Learning to design a nanobody against a peptidylprolyl isomerase

The target is a peptidylprolyl isomerase from Lysinibacillus.

Target sequence: MKKLLFFMFFTVFLFTACHSSTLSITEIEVVPDKVQKAMDEKSTLQLLNVVDQDVSYIVFRSKGTVTVDLETQNNTITIKLDVTNEQDNAIKQHVYKLTLEPHHDTIDIQINGKSTSIDLVTGI

Starting nanobody binder, numbered sequentially rather than by an antibody scheme: QVQLQESGGGLVQAGGSLRLSCAASGRTRNIKVMGWFRQAPGKEREFVAAVKLRSGSTYYADSVKGRFTISRDNAKNTVFLQMNSLKPEDTAVYYCAGVVFAVRLSDPRHWAYWGKGTQVTVSS

Backbone model:
Amino acid sequence: MKKLLFFMFFTVFLFTACHSSTLSITEIEVVPDKVQKAMDEKSTLQLLNVVDQDVSYIVFRSKGTVTVDLETQNNTITIKLDVTNEQDNAIKQHVYKLTLEPHHDTIDIQINGKSTSIDLVTGI
Amino acid sequence: QVQLQESGGGLVQAGGSLRLSCAASGRTRNIKVMGWFRQAPGKEREFVAAVKLRSGSTYYADSVKGRFTISRDNAKNTVFLQMNSLKPEDTAVYYCAGVVFAVRLSDPRHWAYWGKGTQVTVSS
């Protein structure tokens, strides 16, 4: 693609040929139907893994302001959630889309620097 | 639409050996960790062993280290549990389990796919 990229701008992409899954995390506002149906409303922290795609979703319910970052080491992805301003009593739902590279086989989630137990892992 | 099928259970005398197999079928492309749990009557399901399918890294509960060996055949989507020096306390239903990502291997809530189990009975 990068070598074919220029050619394919003008033609129908016969393949989604650019196989360049890049590790990323993005908060999403519009939640896909399959994710919404699989959400557990009682979970504070849920990981939803798409079994035949390199995509996962994280649902986190928290008071306050939440920011997200990620780090990698070897085959481990670490998702870093930082929660501040917890005086706000309203619990907010945050949904993150995690795009994965194929070699990662381990996820750790930290809240404010501390590894945190995931309440539920769901295959979708 | 992931199916895990155990085989190889049975009755064996203490000191004997059994080899369990678990074949994965269906949409297995992104399953990256497989393992074994066991459940004796009246007890909670407990972690036995796991293998990361890409790296081959293995993990064992302390109670089985040195006696049990987990292995995989990725071409056949199959994992094995070789159980040597069996003891009556190893008597349990053994469940194959699978997940896209390792989180905490000893936590059954972090495994997405489960077989129906195969009985292992170790007589004195």
């Amino acid at each position: 693609m990068k070598k074919l990229l220029f050619f394919m701008f003008f033609t129908v992409f016969l393949f989604t040929a650019c196989h360049s899954s890049t590790l990323s995390i993005t908060e999403i506002e519009v939640v896909p139907d399959k994710v919404q149906k699989a959400m557990d409303e009682k979970s504070t922290l849920q990981l939803l893994n798409v079994v035949d795609q390199d995509v996962s979703y994280i649902v986190f319910r928290s008071k306050g302001t939440v920011t997200v970052d990620l780090e990698t080491q070897n085959n481990t992805i670490t998702i870093k959630l930082d929660v501040t301003n917890e005086q706000d009593n309203a619990i907010k739902q945050h949904v993150y889309k995690l795009t994965l590279e194929p070699h990662h086989d381990t996820i750790d989630i930290q809240i404010n620097g501390k590894s945190t137990s995931i309440d539920l892992v769901t295959g979708i | 639409q992931v199916q895990l099928q155990e085989s190889g259970g049975g009755l064996v005398q203490a000191g004997g050996s059994l080899r369990l197999s678990c074949a994965a079928s269906g949409r297995t492309r992104n399953i990256k960790v497989m393992g074994w749990f066991r459940q004796a009557p009246g007890k909670e399901r407990e972690f036995v062993a796991a293998v990361k399918l890409r790296s081959g890294s293995t993990y064992y509960a302390d109670s089985v280290k040195g006696r049990f060996t987990i292995s995989r055949d990725n071409a056949k989507n199959t994992v094995f549990l070789q159980m040597n020096s069996l003891k009556p306390e190893d008597t349990a239903v053994y469940y194959c389990a699978g997940v896209v990502f390792a989180v905490r291997l000893s936590d059954p809530r972090h495994w997405a796919y489960w077989g129906k189990g195969t009985q292992v009975t170790v007589s004195s």

However plausible they seem, the structures and binding effects described here are all computed predictions, not measurements.

1. Can the binder swaps V100M and F101Y, both in the CDR3 loop, be regarded as beneficial for engaging the target? Result: Yes, they are predicted to be beneficial. M100 keeps valine's contact with target N49 and also reaches target D54. Y101 lies much as phenylalanine does, against target N49, L100, H104, D105 and I107, though no longer T106. The salt bridge to target D54 passes from binder R29 to K32. Methionine's longer reach may help, but neither swap can be credited alone. This mutant becomes the parent sequence, on which further swaps are made and judged.

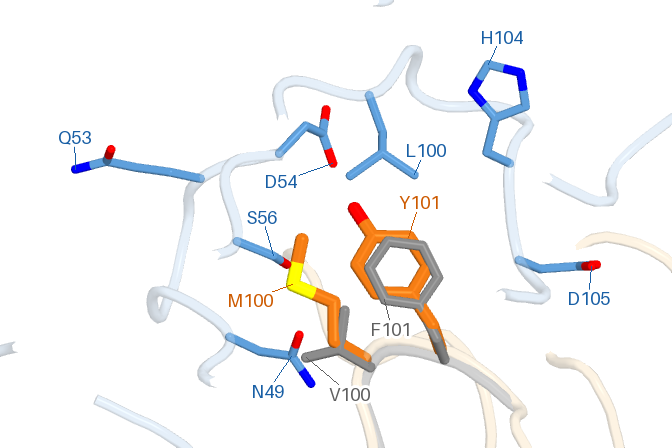
V100M and F101Y near target N49, D54, L100 and H104, with old side chains gray, new ones orange and target residues blue. Throughout, dashed lines are the polar contacts of just the one model drawn; the discussion ignores those that don't recur across predictions.

2. Does the mutant with Y101V and H110Y in CDR3 bind less well than the parent sequence? Result: Yes, it is predicted to bind less well. V101 touches target D105, T106 and I107 but gives up target N49, L100 and H104. Y110 preserves histidine's contacts with target I118 and V121, although neighboring binder R109 loses its backbone hydrogen bond to target V121. Valine is probably too short to fill the space the ring occupies.

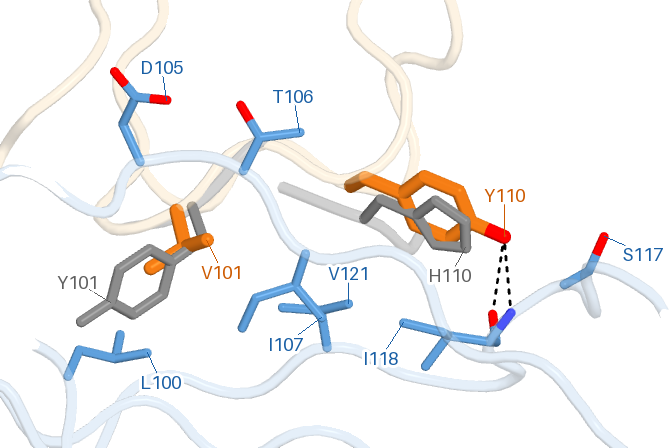
Y101V and H110Y beside target L100, D105, I107, I118 and V121.

3. Is the mutant carrying the CDR3 swaps A102Q and R109K a stronger binder? Result: No, it is expected to bind about as well. Like alanine, Q102 pairs its backbone with target D105 and I107 and rests on target T106. K109 keeps the backbone bond to target V121 but drops arginine's contact with target D119. Both positions bond through the main chain, which may explain why these side chains are tolerated. Neither swap is carried forward.

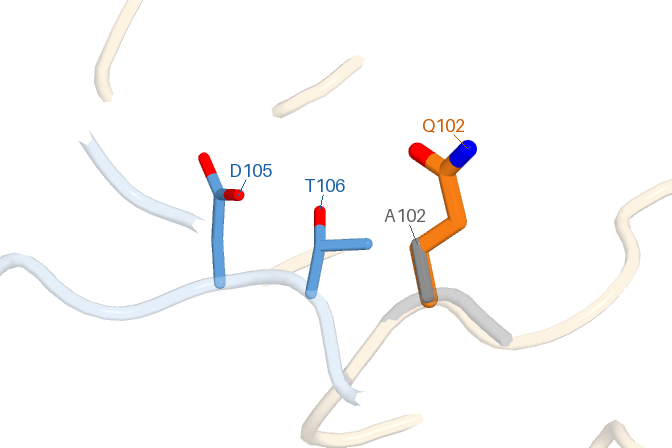
A102Q next to target D105 and T106.

4. Can Y101G and H110Y in CDR3 be considered helpful for binding? Result: No, they are predicted to be highly detrimental. The mutant cannot be placed reliably on the target, so its contacts are unknown. Glycine removes the ring that lies against target L100, H104 and I107, and it makes the loop more flexible. Mutant 2 shares H110Y and suffers less, which points to glycine as the source of the extra damage.

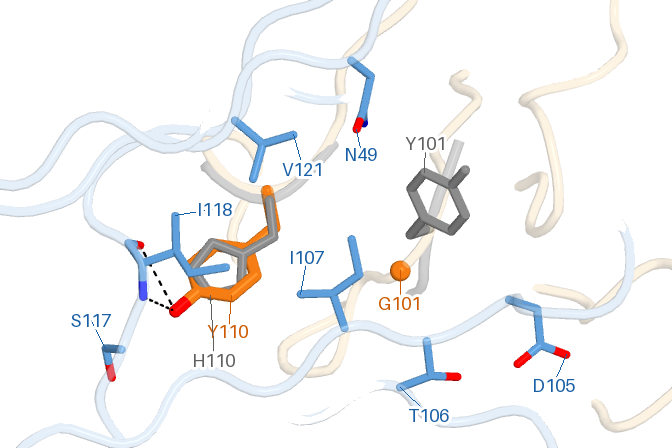
Y101G and H110Y with target N49, D105, I107, I118 and V121.

5. With N30P in CDR1 and K52E in CDR2, does the nanobody bind less well than the parent sequence? Result: Yes, far less well in the prediction. No trustworthy bound structure emerges. In the parent sequence, N30 hydrogen-bonds to the backbone of target Q53, while K52 forms a salt bridge with target D105 and a hydrogen bond with target T106. Proline cannot donate a hydrogen bond and glutamate would face a like charge, so either could be responsible.

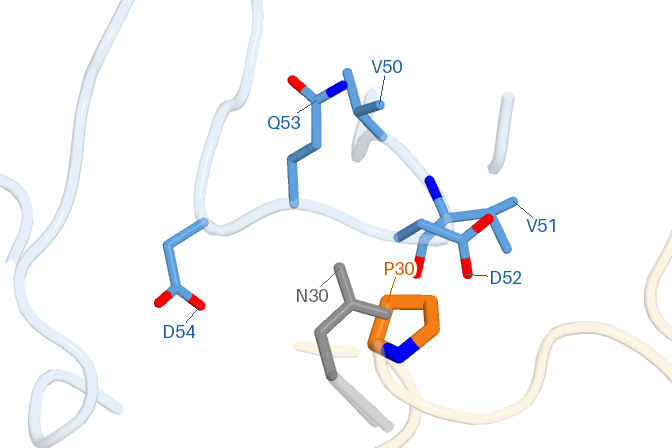
N30P alongside the target stretch from V50 to D54.

6. Do K52I in CDR2 and H110L in CDR3 make a stronger binder? Result: No, the computed binding is much weaker. How this mutant would sit is uncertain. Isoleucine cannot replace lysine's salt bridge to target D105, and leucine's side chain cannot reproduce histidine's hydrogen bond to the backbone of target I118. Hydrophobic bulk seems a poor substitute at one or both positions.

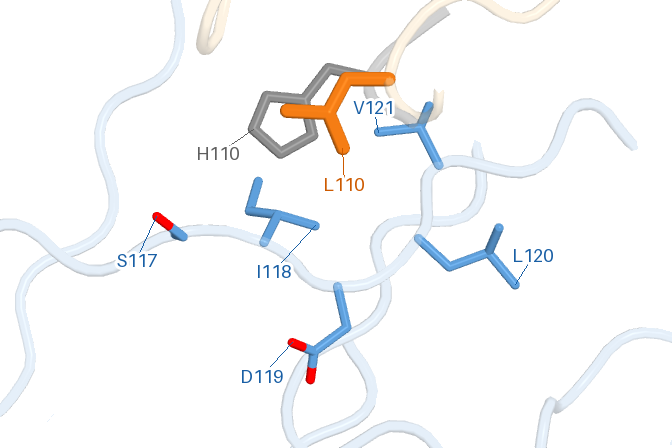
H110L alongside the target stretch from S117 to V121.

7. Can R29F in CDR1 and Y101K in CDR3 be regarded as beneficial? Result: No, they are modelled as strongly detrimental. There is no dependable arrangement to inspect. In the parent sequence, R29 only grazes target D52, whereas Y101 nestles among target residues that include the hydrophobic L100 and I107. Trading that ring for a flexible, charged lysine is the likelier cause, though the two swaps are not separated here.

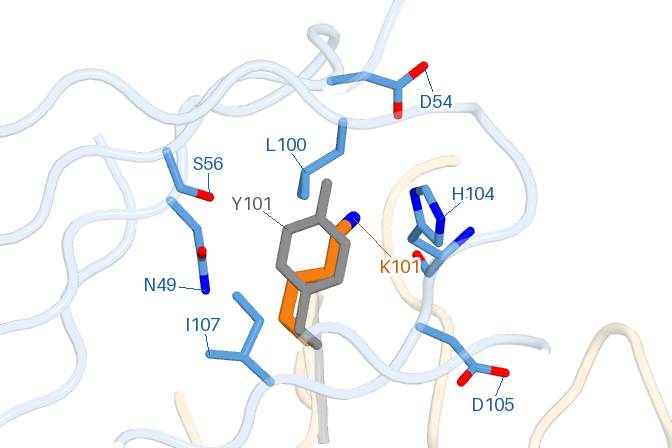
Y101K amid target N49, D54, L100, H104 and I107.

8. Does the mutant with N30H in CDR1 and Y101R in CDR3 bind less well than the parent sequence? Result: Yes, its predicted binding is weaker. H30 rests on target V51, abandoning asparagine's contacts with target D52 and Q53. R101 retains most of tyrosine's packing and adds a salt bridge to target D54 and a hydrogen bond to the backbone of target H104. However, it leaves target N49, and binder K32 loses its bonds to the backbone of target P102 and H104. The new polar contacts apparently fail to repay these losses.

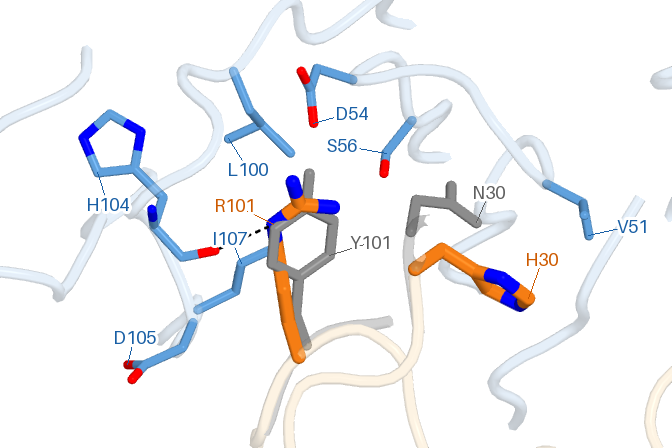
N30H and Y101R near target V51, D54, L100 and H104.

9. Is the mutant with K52D in CDR2 and V99F in CDR3 a stronger binder? Result: No, it is predicted to be far weaker. Its position on the target is unresolved. Aspartate would put a negative charge where lysine pairs with target D105, and phenylalanine may crowd a spot where valine just brushes target N49 and V121. Together with mutants 5 and 6, this suggests that binder K52 matters, although each has a second swap.

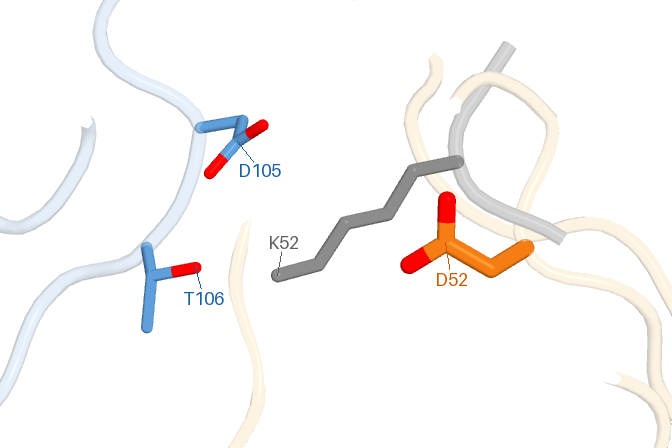
K52D beside target D105 and T106.

10. Can the CDR1 swaps R27P and R29Y be counted as beneficial for engaging the target? Result: No, they are predicted to be inconsequential. P27 stays against target V51 but loses arginine's salt bridge to target D52. Y29 bonds to that aspartate through its own backbone, where R29 makes only glancing contact. The salt bridge may be dispensable, or the new bond may offset its loss. The parent sequence stays unchanged.

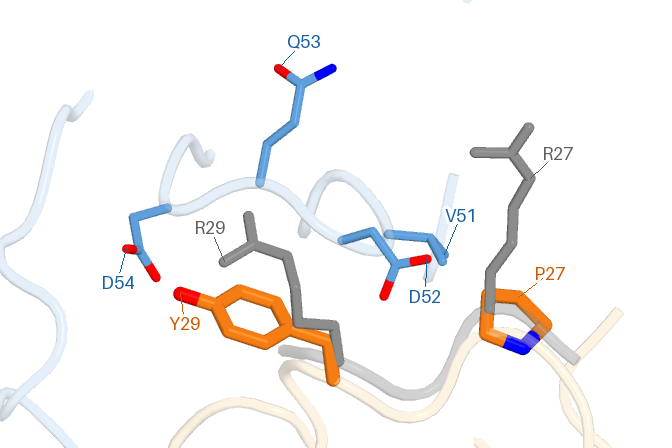
R27P and R29Y along target V51, D52, Q53 and D54.

11. Does the mutant with M100F and A102G in CDR3 bind less well than the parent sequence? Result: No, it is predicted to bind far better. Where methionine touches target N49 and D54, F100 lies against target N49, V50, V51 and L100, and its backbone hydrogen-bonds to target N49. G102 gives up alanine's contact with target T106 but keeps the backbone pairing with target D105 and I107. Binder R29 also regains its salt bridge to target D54, while binder R27 loses its own to target D52. An aromatic ring covering a hydrophobic patch is a plausible explanation, though glycine may also help the loop settle. This mutant becomes the parent sequence.

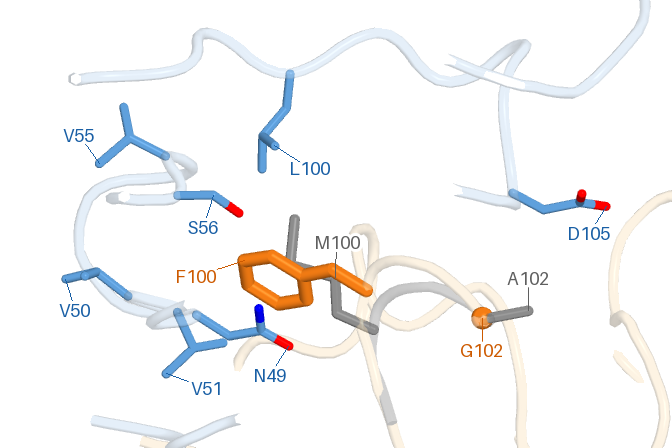
M100F and A102G with target N49, V50, V51, L100 and D105.

12. Do K32N in CDR1 and F100N in CDR3 give a stronger binder? Result: No, a much weaker one is predicted. N32 still touches target D105 but lacks lysine's hydrogen bonds to the backbone of target E101 and H104. N100 contacts target N49 and bonds to the backbone of target V50, yet loses the ring's packing against target V50, V51 and L100. Asparagine is probably too short at the first position and too small and polar at the second.

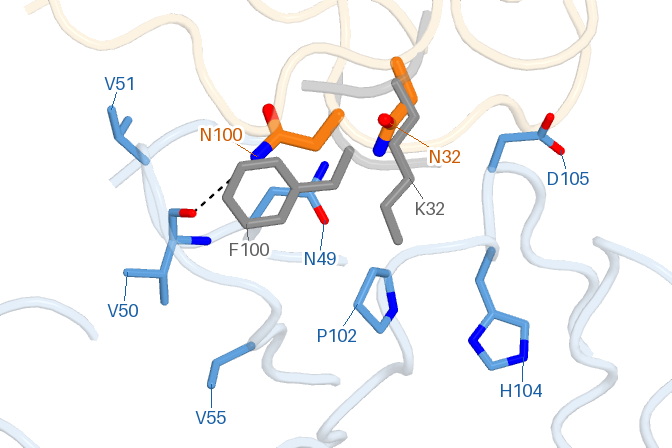
K32N and F100N near target N49, V50, V51, H104 and D105.

13. Can R29E in CDR1 and Y101W in CDR3 be considered beneficial? Result: No, they are computed to be very detrimental. No reliable complex is obtained. Glutamate would repel target D54, the salt-bridge partner of binder R29. Tryptophan may be too large for tyrosine's niche, now lined by target I77, L100 and H104 through I107. Either effect could account for the decline.

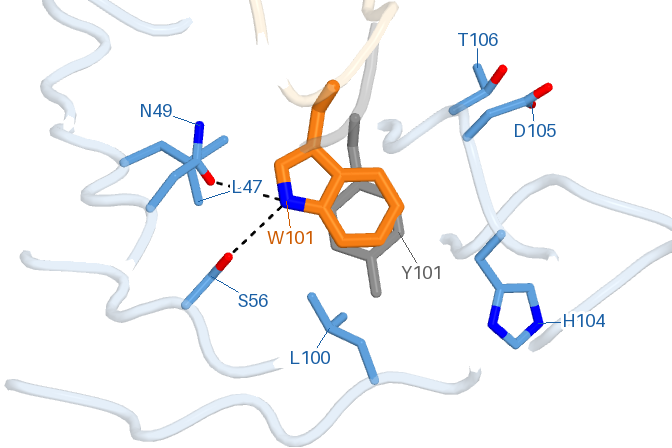
Y101W among target N49, L100, H104, D105 and T106.

14. With N30M in CDR1 and A112S in CDR3, does the nanobody bind less well than the parent sequence? Result: Yes, it is expected to bind far less well. The mutant finds no convincing placement. In the parent sequence, N30 hydrogen-bonds to target D54 and touches target L100, while A112 sits against target N49 and pairs its backbone with target G123. Methionine would forfeit asparagine's bond, and serine adds a hydroxyl to a possibly snug site, but these contacts do not clearly explain so large a drop.

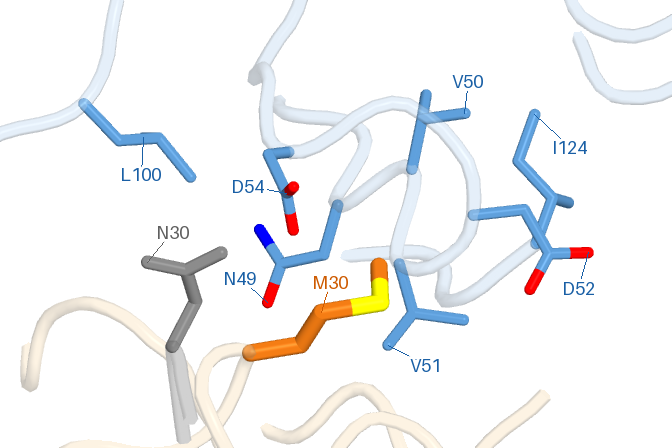
N30M laid onto the pose of the parent sequence, near target V51, D52, D54 and L100.

15. Is the mutant with V103Y and A112D in CDR3 a stronger binder? Result: No, its modelled binding is far weaker. Valine touches only target I118, whereas Y103 also reaches target I107, D108 and T116 and forms new hydrogen bonds, including to target D108 and S115. D112 meets target V121 and T122 and still bonds to target G123, but loses alanine's backbone-to-backbone pairing there and its contact with target N49. The cost of burying a charge may outweigh tyrosine's additions, or tyrosine may itself strain the fit.

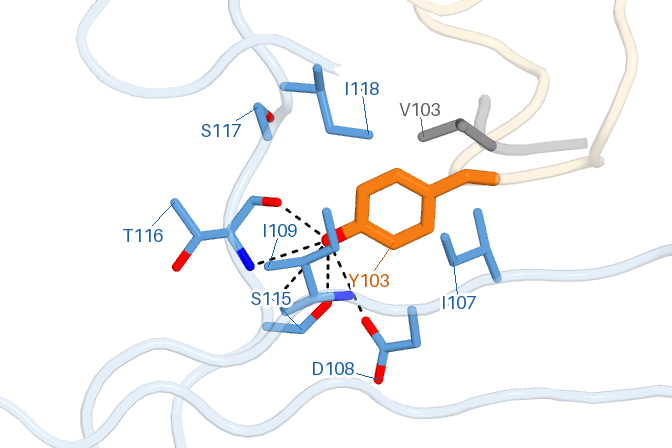
V103Y with target I107, D108, S115, T116 and I118.

16. Can V33D in CDR1 and F100D in CDR3 be regarded as helpful for engaging the target? Result: No, they are predicted to be severely detrimental. D33, like valine, only skims target D105, though it brings a like charge close. D100 keeps contact with target N49 but loses the backbone bond to it, along with the packing against target V50, V51 and L100. As in mutant 12, a small polar residue seems ill suited to this hydrophobic patch.

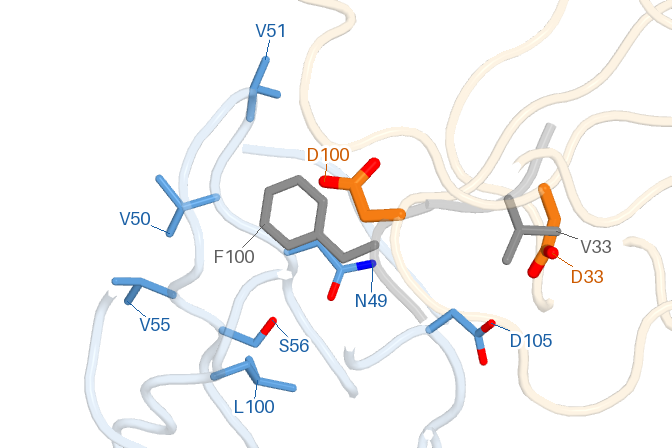
V33D and F100D near target N49, V50, V51, L100 and D105.

17. Does the mutant with V33G in CDR1 and A112D in CDR3 bind less well than the parent sequence? Result: Yes, far less well by prediction. G33 loses valine's faint contact with target D105. D112 again bonds to target G123 without alanine's backbone pairing or its contact with target N49. Mutant 15 shares this swap and also falls sharply, making aspartate the leading suspect, although glycine could loosen CDR1.

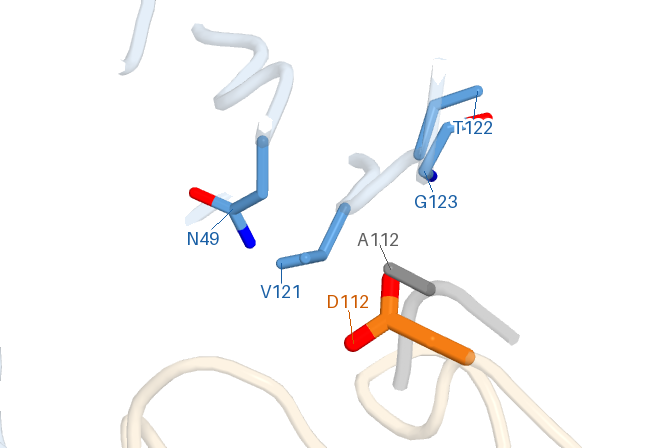
A112D beside target N49, V121, T122 and G123.

The best design overall is mutant 11, which differs from the start by V100F, F101Y and A102G. It is predicted to bind far better than the starting nanobody, and its interface is modelled with confidence.

Final sequence: QVQLQESGGGLVQAGGSLRLSCAASGRTRNIKVMGWFRQAPGKEREFVAAVKLRSGSTYYADSVKGRFTISRDNAKNTVFLQMNSLKPEDTAVYYCAGVFYGVRLSDPRHWAYWGKGTQVTVSS

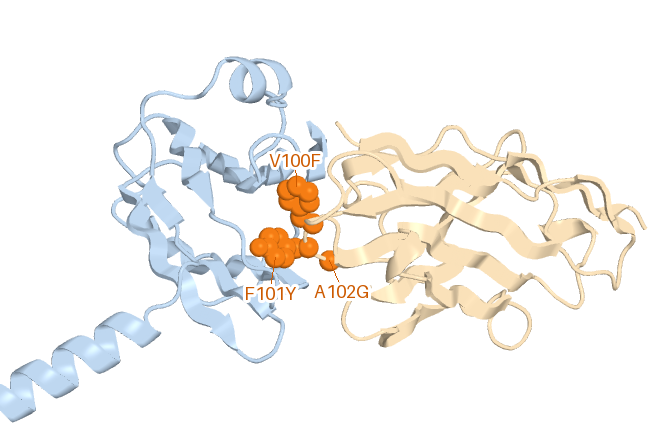
The whole final complex, with the target pale blue, the binder pale orange and the side chains changed from the start as orange spheres.

For this target, the predictions favor a binder whose CDR3 combines aromatic packing with backbone pairing. Binder F100 covers target V50, V51 and L100, while binder Y101 fits among target I77, L100, H104 and I107. Binder positions 102, 109 and 112 pair with the target's backbone. Glycine, alanine and glutamine all preserve that pairing at 102, and arginine and lysine both do so at 109, whereas 112 appears to prefer a small, nonpolar alanine.

Around this core, the predictions favor keeping positive charges at binder K52, facing target D105, and binder K32, reaching the backbone of the same target loop. They also favor retaining the hydrogen-bonding side chains of binder N30 and H110 and the compact, hydrophobic binder V103. Binder positions 27 and 29 look more tolerant, at least of proline and tyrosine respectively.

The predictions disfavor small polar residues at binder position 100, small or charged ones (and possibly tryptophan) at 101, aspartate at 112, and new negative charges near target D54 or D105. Because the swaps come in pairs, these preferences are inferences. Extra hydrogen bonds and salt bridges do not ensure better predicted binding when existing packing or backbone pairing is lost along the way.